# Substitutions in a minibinder against glucosamine 6-phosphate N-acetyltransferase

The site on glucosamine 6-phosphate N-acetyltransferase from Lichtheimiaceae posed a problem of mixed chemistry. Aliphatic and aromatic side chains lay among acidic and basic ones and exposed strand backbone, so a binder had to cover nonpolar surface while accommodating the polar groups beside it.

Target sequence: MSTPKYINPEIHPATTKEDKQKCIDVRVKVCTDELKLPIEYQTQNADDAICDHWLATAEEKDGERVPVGTIRLLRLNERVGQLGRLAVLSDARGLQLGKKLVYAMLEGAKAHGFKEVYLEAQSDKRAFYEKFGWVVEEADKETFITAGVPHYKMWMRSIPQEKLI

Starting minibinder, 84 residues: VVEQLEQIFRSQYERQARAYGPSRYKPDPEEEELFEPMLEKLLKEFEELTRGASEEEVEELQRRAFRAMLAFLDALRKLRERRQ

The predicted pose of the binder on its target:
């Protein structure tokens, strides 16, 4: 029976420069290990300076707490936030970090007054986002290409009001 | 920092055009003729206001510049909607 590499996941808003850099480092590692997008897309994104970020950490088997996941939220306008840059280390799968990060971001979005969340999902991730209530609207049924990868536009037109985490 | 803001503003323009337009949106030349001079003006003001500013002041000015850019992009979207 294999020992899990990571345990005791925790998620917090990444408000310091150090924590934001840890978010970027996770995105780079996921890109390197599971690549569909260029590394410069992950490391050289000026939008990071104007986003809210969340960092997931977990304990390694030797006791060290390390970054394992991230998500960000960009203000599109007064009502709408845009989810982006969700990344979880492959070795940290099985901790439901993708779900936990999405919920943490949605709670933060409500606290900041957002009413809707928009995203552009890689086409193979559509079903993941549909589980939370995002939909591909009829007008948006065709994919579009970003950095060589097909995406769908998806909308959550009303953020769930009950506490998610 | 000025180059970073330009990148942010152009990304936001494209992002909003894609979010509220067709999935394969192409830039509208008329909107670009309005966007480009406003971008230049905002960047020039930001550069002037940050000359000699502390790190905290620069960060606050970035947030304000971003909010001004959002207000401008909202006005462009409303103008486009009236033409349609």
């Amino acid at each position: 029976m294999s020992t899990p590499k990571y345990i005791n996941p925790e998620i917090h808003p990444a408000t310091t420069k150090e924590d934001k850099q840890k978010c970027i480092d996770v995105r780079v590692k996921v890109c390197t290990d599971e690549l569909k997008l260029p590394i410069e897309y992950q490391t050289q994104n000026a939008d990071d300076a104007i986003c809210d970020h969340w960092l997931a950490t977990a304990e390694e088997k030797d006791g060290e707490r390390v970054p394992v996941g991230t998500i960000r939220l960009l203000r599109l306008n007064e009502r709408v936030g845009q989810l982006g840059r969700l990344a979880v280390l492959s070795d940290a799968r099985g901790l439901q970090l993708g779900k936990k990060l999405v919920y943490a971001m949605l709670e933060g979005a409500k606290a900041h007054g957002f009413k809707e969340v928009y995203l552009e999902a890689q086409s193979d991730k559509r079903a993941f986002y549909e589980k939370f209530g995002w939909v591909v609207e009829e007008a948006d049924k065709e994919t579009f290409i970003t950095a060589g990868v097909p995406h769908y536009k998806m909308w959550m037109r009303s953020i769930p009001q009950e506490k998610l985490i | 920092v000025v180059e970073q803001l330009e990148q942010i503003f152009r990304s936001q323009y494209e992002r909003q055009a894609r979010a509220y337009g067709p999935s394969r949106y192409k830039p509208d030349p008329e909107e670009e003729e309005l966007f480009e001079p406003m971008l230049e003006k905002l960047l020039k003001e930001f550069e002037e206001l940050t000359r000699g500013a502390s790190e905290e002041e620069v960060e606050e000015l970035q947030r304000r510049a971003f909010r001004a850019m959002l207000a401008f992009l909202d006005a462009l979207r409303k103008l486009r909607e009236r033409r349609q």

All structures and changes in binding were computed, and none was checked by experiment. A script chose the substitutions, and each variant was built on and compared with the best design so far.

## Helix 1 along the target surface

The first variant carried Q12→L + R18→K. Binder Q12 had hydrogen-bonded to the backbone of target R75. Binder R18 had rested against target E120 and F144, with a salt bridge to E120 and a hydrogen bond from its own backbone to K153. The predicted effect of the pair on binding was neutral.

K18 reproduced the arginine's contacts, while L12 traded the hydrogen bond for packing against target I50 and L74. Lysine probably supplied an adequate charge, and the new packing may have offset the lost bond. The starting design was retained.

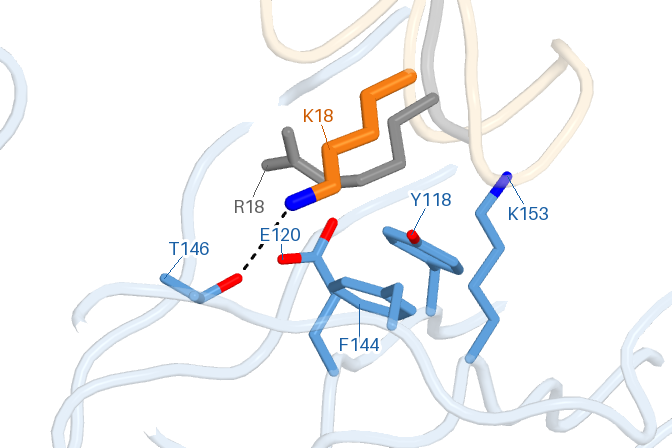
R18→K, with the old side chain in gray, the new one in orange, and target Y118, E120, F144, T146 and K153 in blue. Only one of the repeated predictions is pictured each time, with dashes for its possible hydrogen bonds; the discussion ignores those that don't recur across predictions.

In Q7→G + I8→Y, the original Q7 had only grazed target A46, whereas I8 had sat against A46 and I50. Relative to the starting design, the computed binding outcome was a large loss.

G7 made no lasting contact, and Y8 lay against target A46, D47 and I50. Tyrosine may have been too bulky for this patch, and glycine may have destabilized the helix, but the two effects were not separated. Neither substitution was kept.

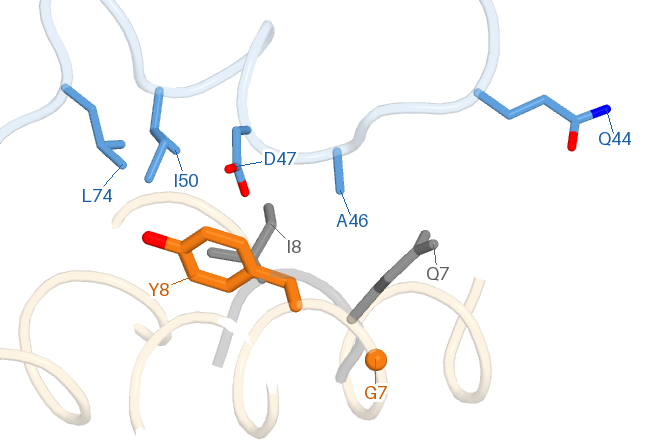
Q7→G + I8→Y beside target Q44, A46, D47, I50 and L74.

## Helices 1 and 3 around target residues 74 to 78

A71→R changed a helix 3 residue that had no regular partner on the target. With this substitution, the complex was predicted to be about as stable as before. The arginine also found no partner, which probably explained the indifference, and it was not carried forward.

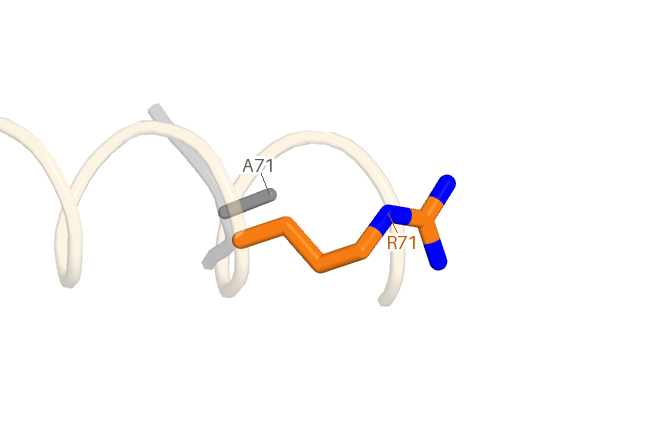
A71→R, with no target residue near enough to be drawn.

F66→I replaced a helix 3 ring that had leaned on target I50. Its modelled effect on binding was neutral. I66 still met I50, suggesting that an aliphatic side chain could do this packing too. Elsewhere, binder S11 gained a hydrogen bond to target D47, and binder Q12 lost its bond to the target R75 backbone. The starting design remained the reference.

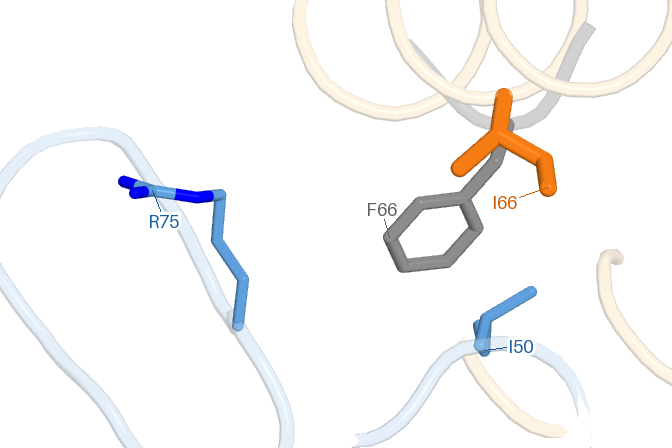
F66→I next to target I50 and R75.

Q16→V altered a helix 1 glutamine that had packed against target L76 and hydrogen-bonded to its backbone. Compared with the starting design, the predicted binding outcome was a gain.

V16 only brushed L76. Binder R15 lost its packing on target L76 and Q82 and no longer lay near the like charge of target R72. Reduced repulsion might have helped, although that proximity returned in later variants at no evident cost, so the contacts did not clearly explain the gain. This variant became the best design so far.

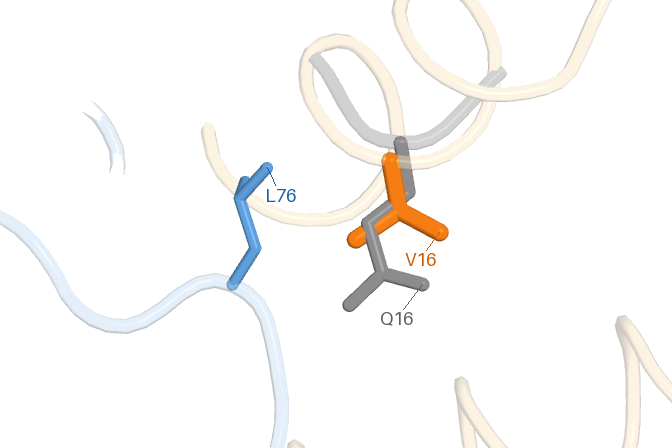
Q16→V beside target L76.

D74→Y, made on the V16 background, replaced a helix 3 aspartate in marginal contact with target N77. With the tyrosine in place, the complex was expected to be less stable. Binder Y74 held no consistent contact with the target. A small polar group may have suited the neighborhood of N77 better than a large ring, though so faint a contact was a weak explanation. The aspartate stayed.

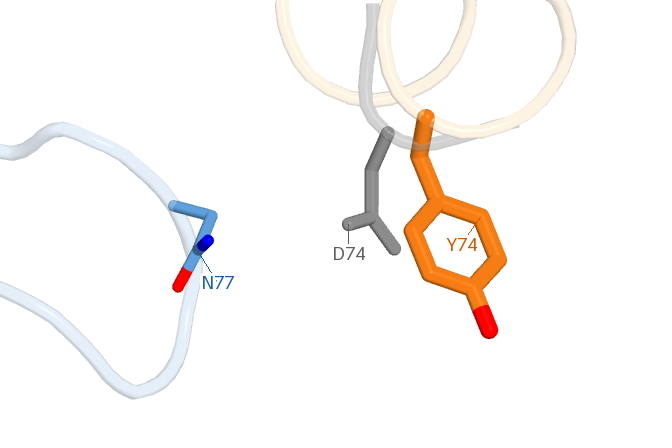
D74→Y near target N77.

## The binder loop and the patch at target A46 and I50

S23→Q + F66→H combined changes in the loop and helix 3. Binder S23 had skimmed target D140, E142, F144 and K153, and F66 had rested on target I50. The computed effect on binding was neutral.

Q23 packed against target D140 and E142 and hydrogen-bonded to their backbones, while H66 preserved the I50 contact. Such peripheral bonds may have done little more than replace bonds to water. The pair was not adopted.

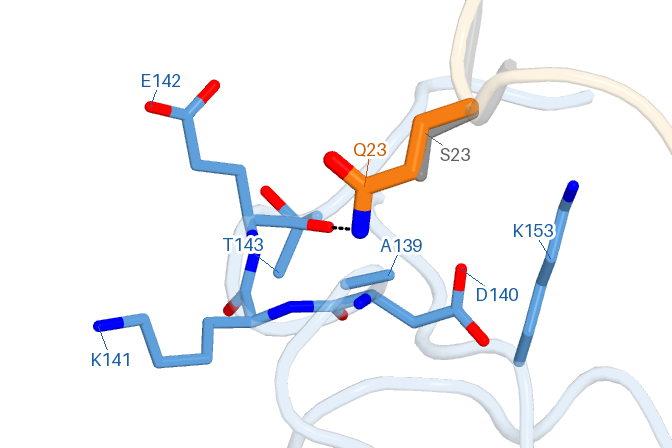
S23→Q with target residues A139 through T143 and K153.

Y25→F + F66→H paired the same change opposite target I50 with one at a loop tyrosine that did not engage the target. Against the best design so far, the predicted binding outcome was a wash.

F25 remained out of contact, and H66 again met I50. The tyrosine hydroxyl was apparently dispensable, and histidine seemed an adequate stand-in for phenylalanine at position 66. Neither change was retained.

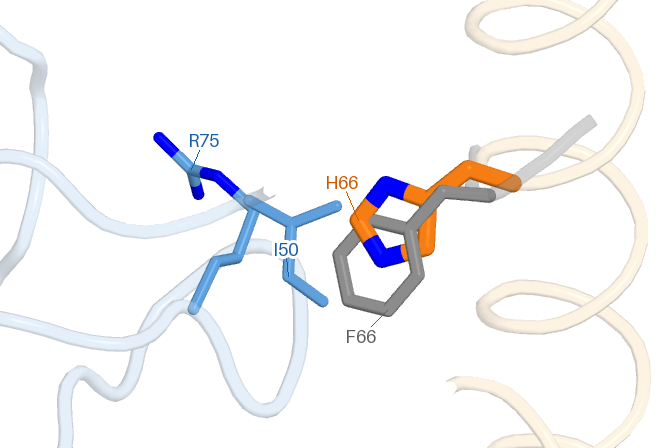
F66→H beside target I50 and R75.

In Q7→E + E48→R, binder Q7 had by this stage packed against target A46, while E48 on helix 2 had no stable contact. Assuming both substitutions, the modelled complex was about as stable as before.

E7 kept the A46 contact, and R48 gained none. Glutamate is close to glutamine in shape, and neither new charge paired with the target, which probably accounted for the result. The design with Q16→V alone was kept.

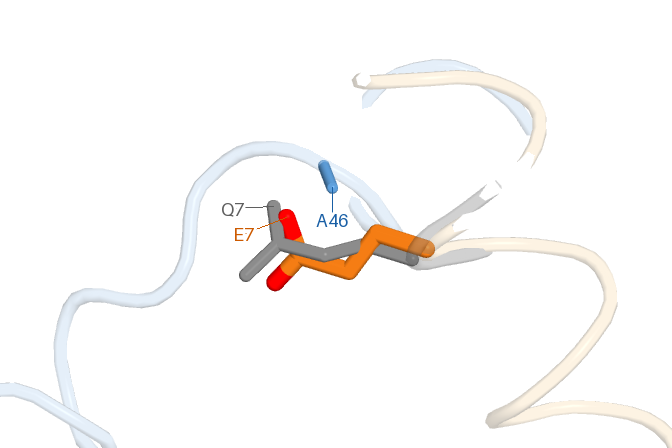
Q7→E next to target A46.

## Helix 3 opposite target I50, R75 and N77

F66→Y + L70→V changed residues a helical turn apart, which had contacted target I50 and R75, respectively. The predicted effect of the pair on binding was positive.

Y66 stayed on I50 and added a hydrogen bond to the R75 backbone, which binder Q12 ceased to bond. V70 touched both R75 and N77, and binder D74 settled against N77. The shorter valine may have let helix 3 fit the target strand more closely, with the tyrosine hydroxyl adding a polar link, but this variant could not apportion the credit. Both substitutions joined V16 in the best design so far.

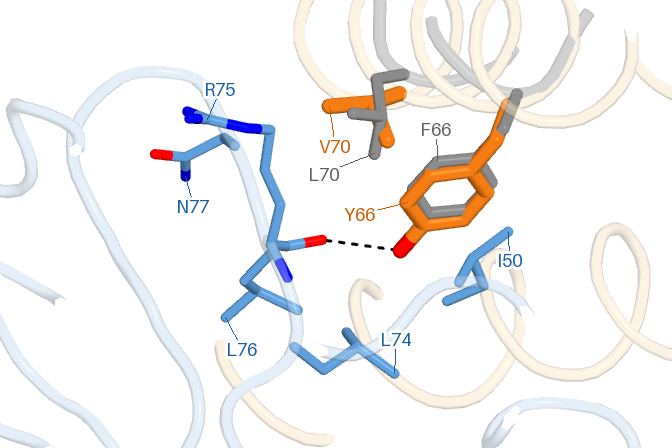
F66→Y + L70→V with target I50, L74, R75, L76 and N77.

V70→F enlarged the residue that had just been lying against target R75 and N77. With the new best design as the comparison, the computed binding outcome was a loss.

F70 touched R75 but not N77, and binder Y66 lost its hydrogen bond to the R75 backbone. A salt bridge from binder E55 to target K17 also disappeared, as did the packing of binder Q4 on target A46. Although other polar contacts formed, the ring probably displaced helix 3, consistent with a preference for a compact side chain here. Valine was retained.

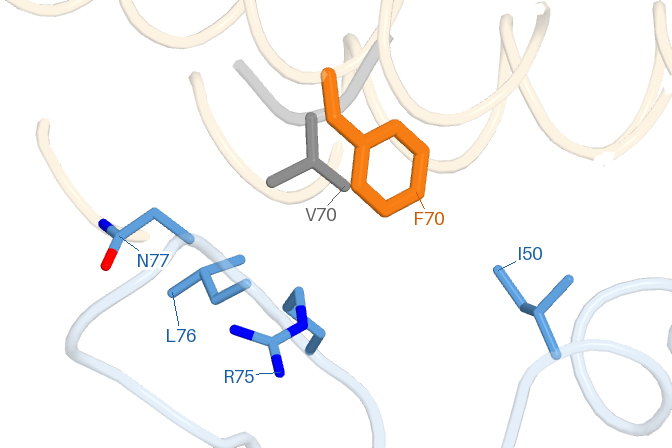
V70→F among target I50, R75, L76 and N77.

Q4→Y + Y66→Q replaced a helix 1 glutamine that had touched target A46 and the tyrosine that had linked target I50 with the R75 backbone. With both changes, the complex was predicted to be less stable.

Y4 covered target A46 and A49. Q66 still reached I50 but made no bond to R75, and binder R67 stopped packing on R75. Flexible, polar glutamine may have covered I50 less well than a ring or isoleucine, although Y4 could equally have been responsible. The variant was discarded.

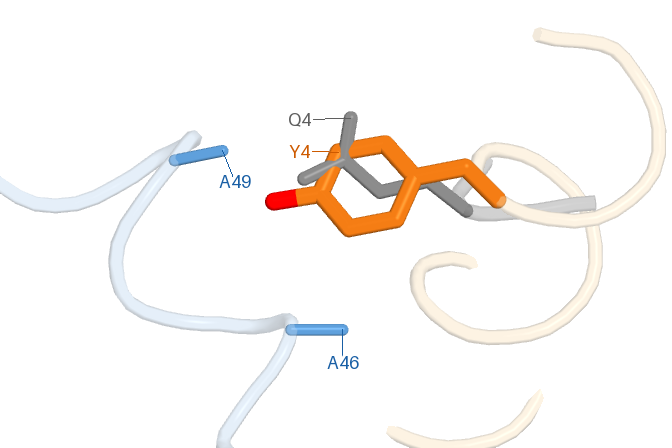
Q4→Y beside target A46 and A49.

Y66→H changed only that same tyrosine, with its I50 packing and its bond to the R75 backbone. The modelled effect on binding was neutral.

H66 kept the packing without the hydrogen bond, and binder Q12 switched from the backbone of target L76 to that of R75. The tyrosine's bond therefore appeared nonessential, perhaps because Q12 could supply it. This hinted that V70 had contributed to the earlier gain, though L70→V was never made alone. Y66 remained in the design.

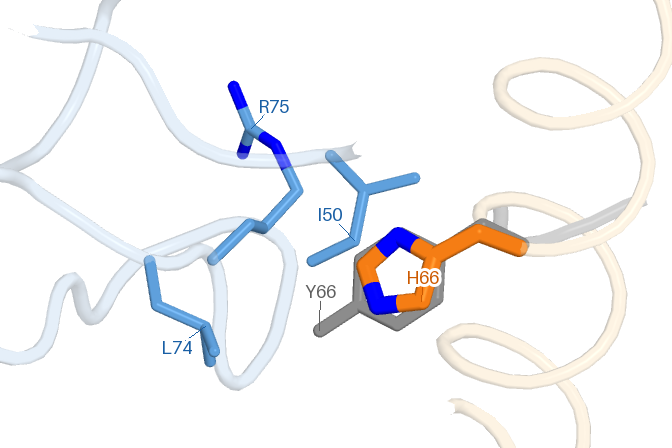
Y66→H with target I50, L74 and R75.

## The end of helix 1 and the interface rim

In A19→W + D74→T, binder A19 had nestled against target Y118, and binder D74 against target N77. Relative to the best design so far, the predicted binding outcome was a large loss.

W19 left Y118 and made only glancing contact with target W155, while T74 scarcely reached N77. Binder R18 lost its packing on target E120 and F144, and the backbone of binder G21 lost its hydrogen bond to target K153. The clustering of losses around position 19 suggested that tryptophan had pushed this end of the helix away, although a cost from T74 could not be excluded. Both were rejected.

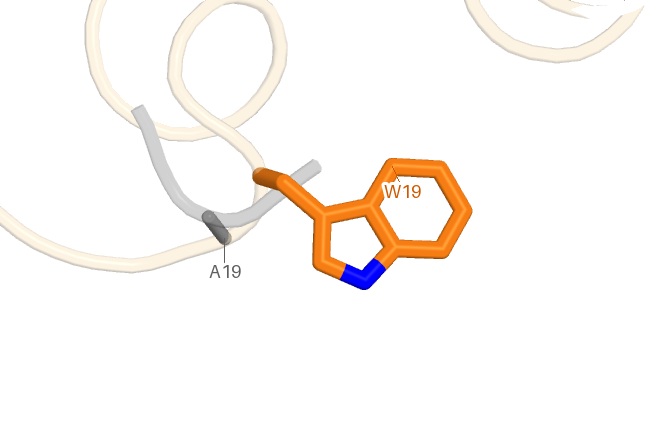
A19→W, with the old binder laid onto the new pose and no target residue near enough to be drawn.

R24→Q removed a positive charge from a loop position with no persistent target contact. Given this substitution, the complex was expected to be about as stable as before. Q24 likewise stayed clear of the target, so the charge probably mattered little. The change was not kept.

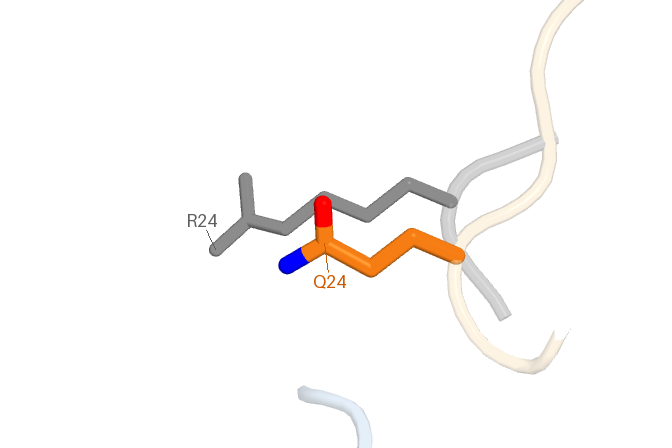
R24→Q, with no target residue within drawing distance.

A71→R + R82→A changed two helix 3 residues, neither of which had engaged the target. The predicted effect on binding was neutral. R71 made only a fleeting approach to target E78, with no salt bridge, and A82 made no contact. Both positions were probably too peripheral to matter, and the pair was left out.

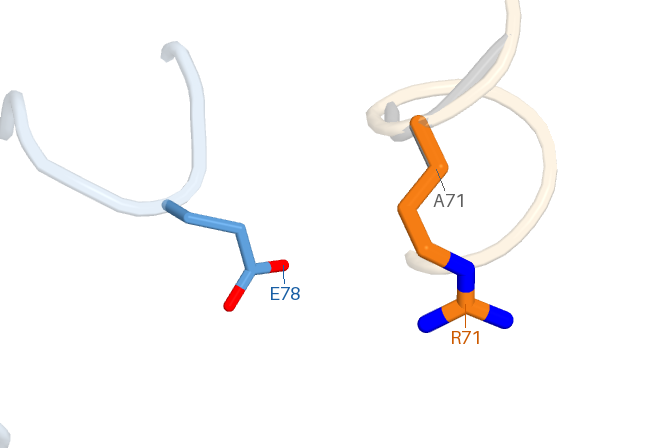
A71→R near target E78.

## The complete interface

The best design overall carried Q16→V + F66→Y + L70→V. It was predicted to bind far better than the starting design, and its interface was modelled with confidence.

Final sequence: VVEQLEQIFRSQYERVARAYGPSRYKPDPEEEELFEPMLEKLLKEFEELTRGASEEEVEELQRRAYRAMVAFLDALRKLRERRQ

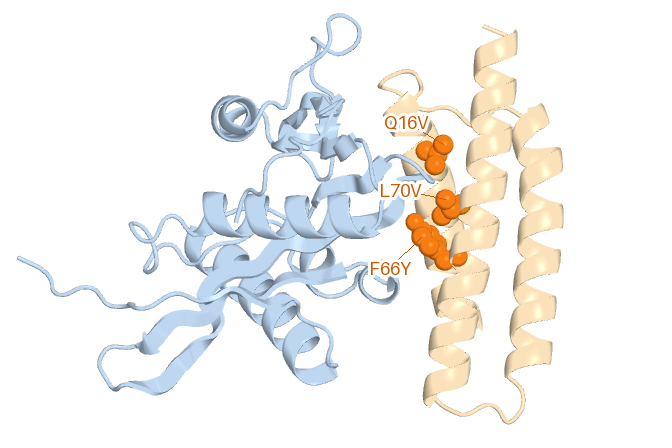
The final complex, with the target in pale blue, the binder in pale orange, and side chains that differ from the start as orange spheres.

The predictions favored a binder whose first helix matched the target's alternating chemistry. Aliphatic I8 covered target A46 and I50, Q12 bonded to the target L76 backbone, and R15 and R18 paired with target D47 and E120, with lysine apparently acceptable at position 18. Small A19 fitted against target Y118, Y20 met target N77 and W155, and the backbone at binder positions 18 and 21 bonded to target K153. Valine was preferred to glutamine at position 16. Binder R15, Y20 and G21 were never varied, nor were E55 and R67, which formed salt bridges to target K17 and E78, so their importance rested on modelled contacts alone.

On helix 3, the predictions favored a ring or hydrophobic side chain at position 66 against target I50, compact valine at 70 against target R75 and N77, and aspartate at 74. Charge changes at peripheral positions brought no computed benefit. The main thing to avoid was added aromatic bulk at the interface: it weakened predicted binding at positions 70 and 74, and it featured in the paired substitutions that weakened it at position 4 and, much more, at 8 and 19.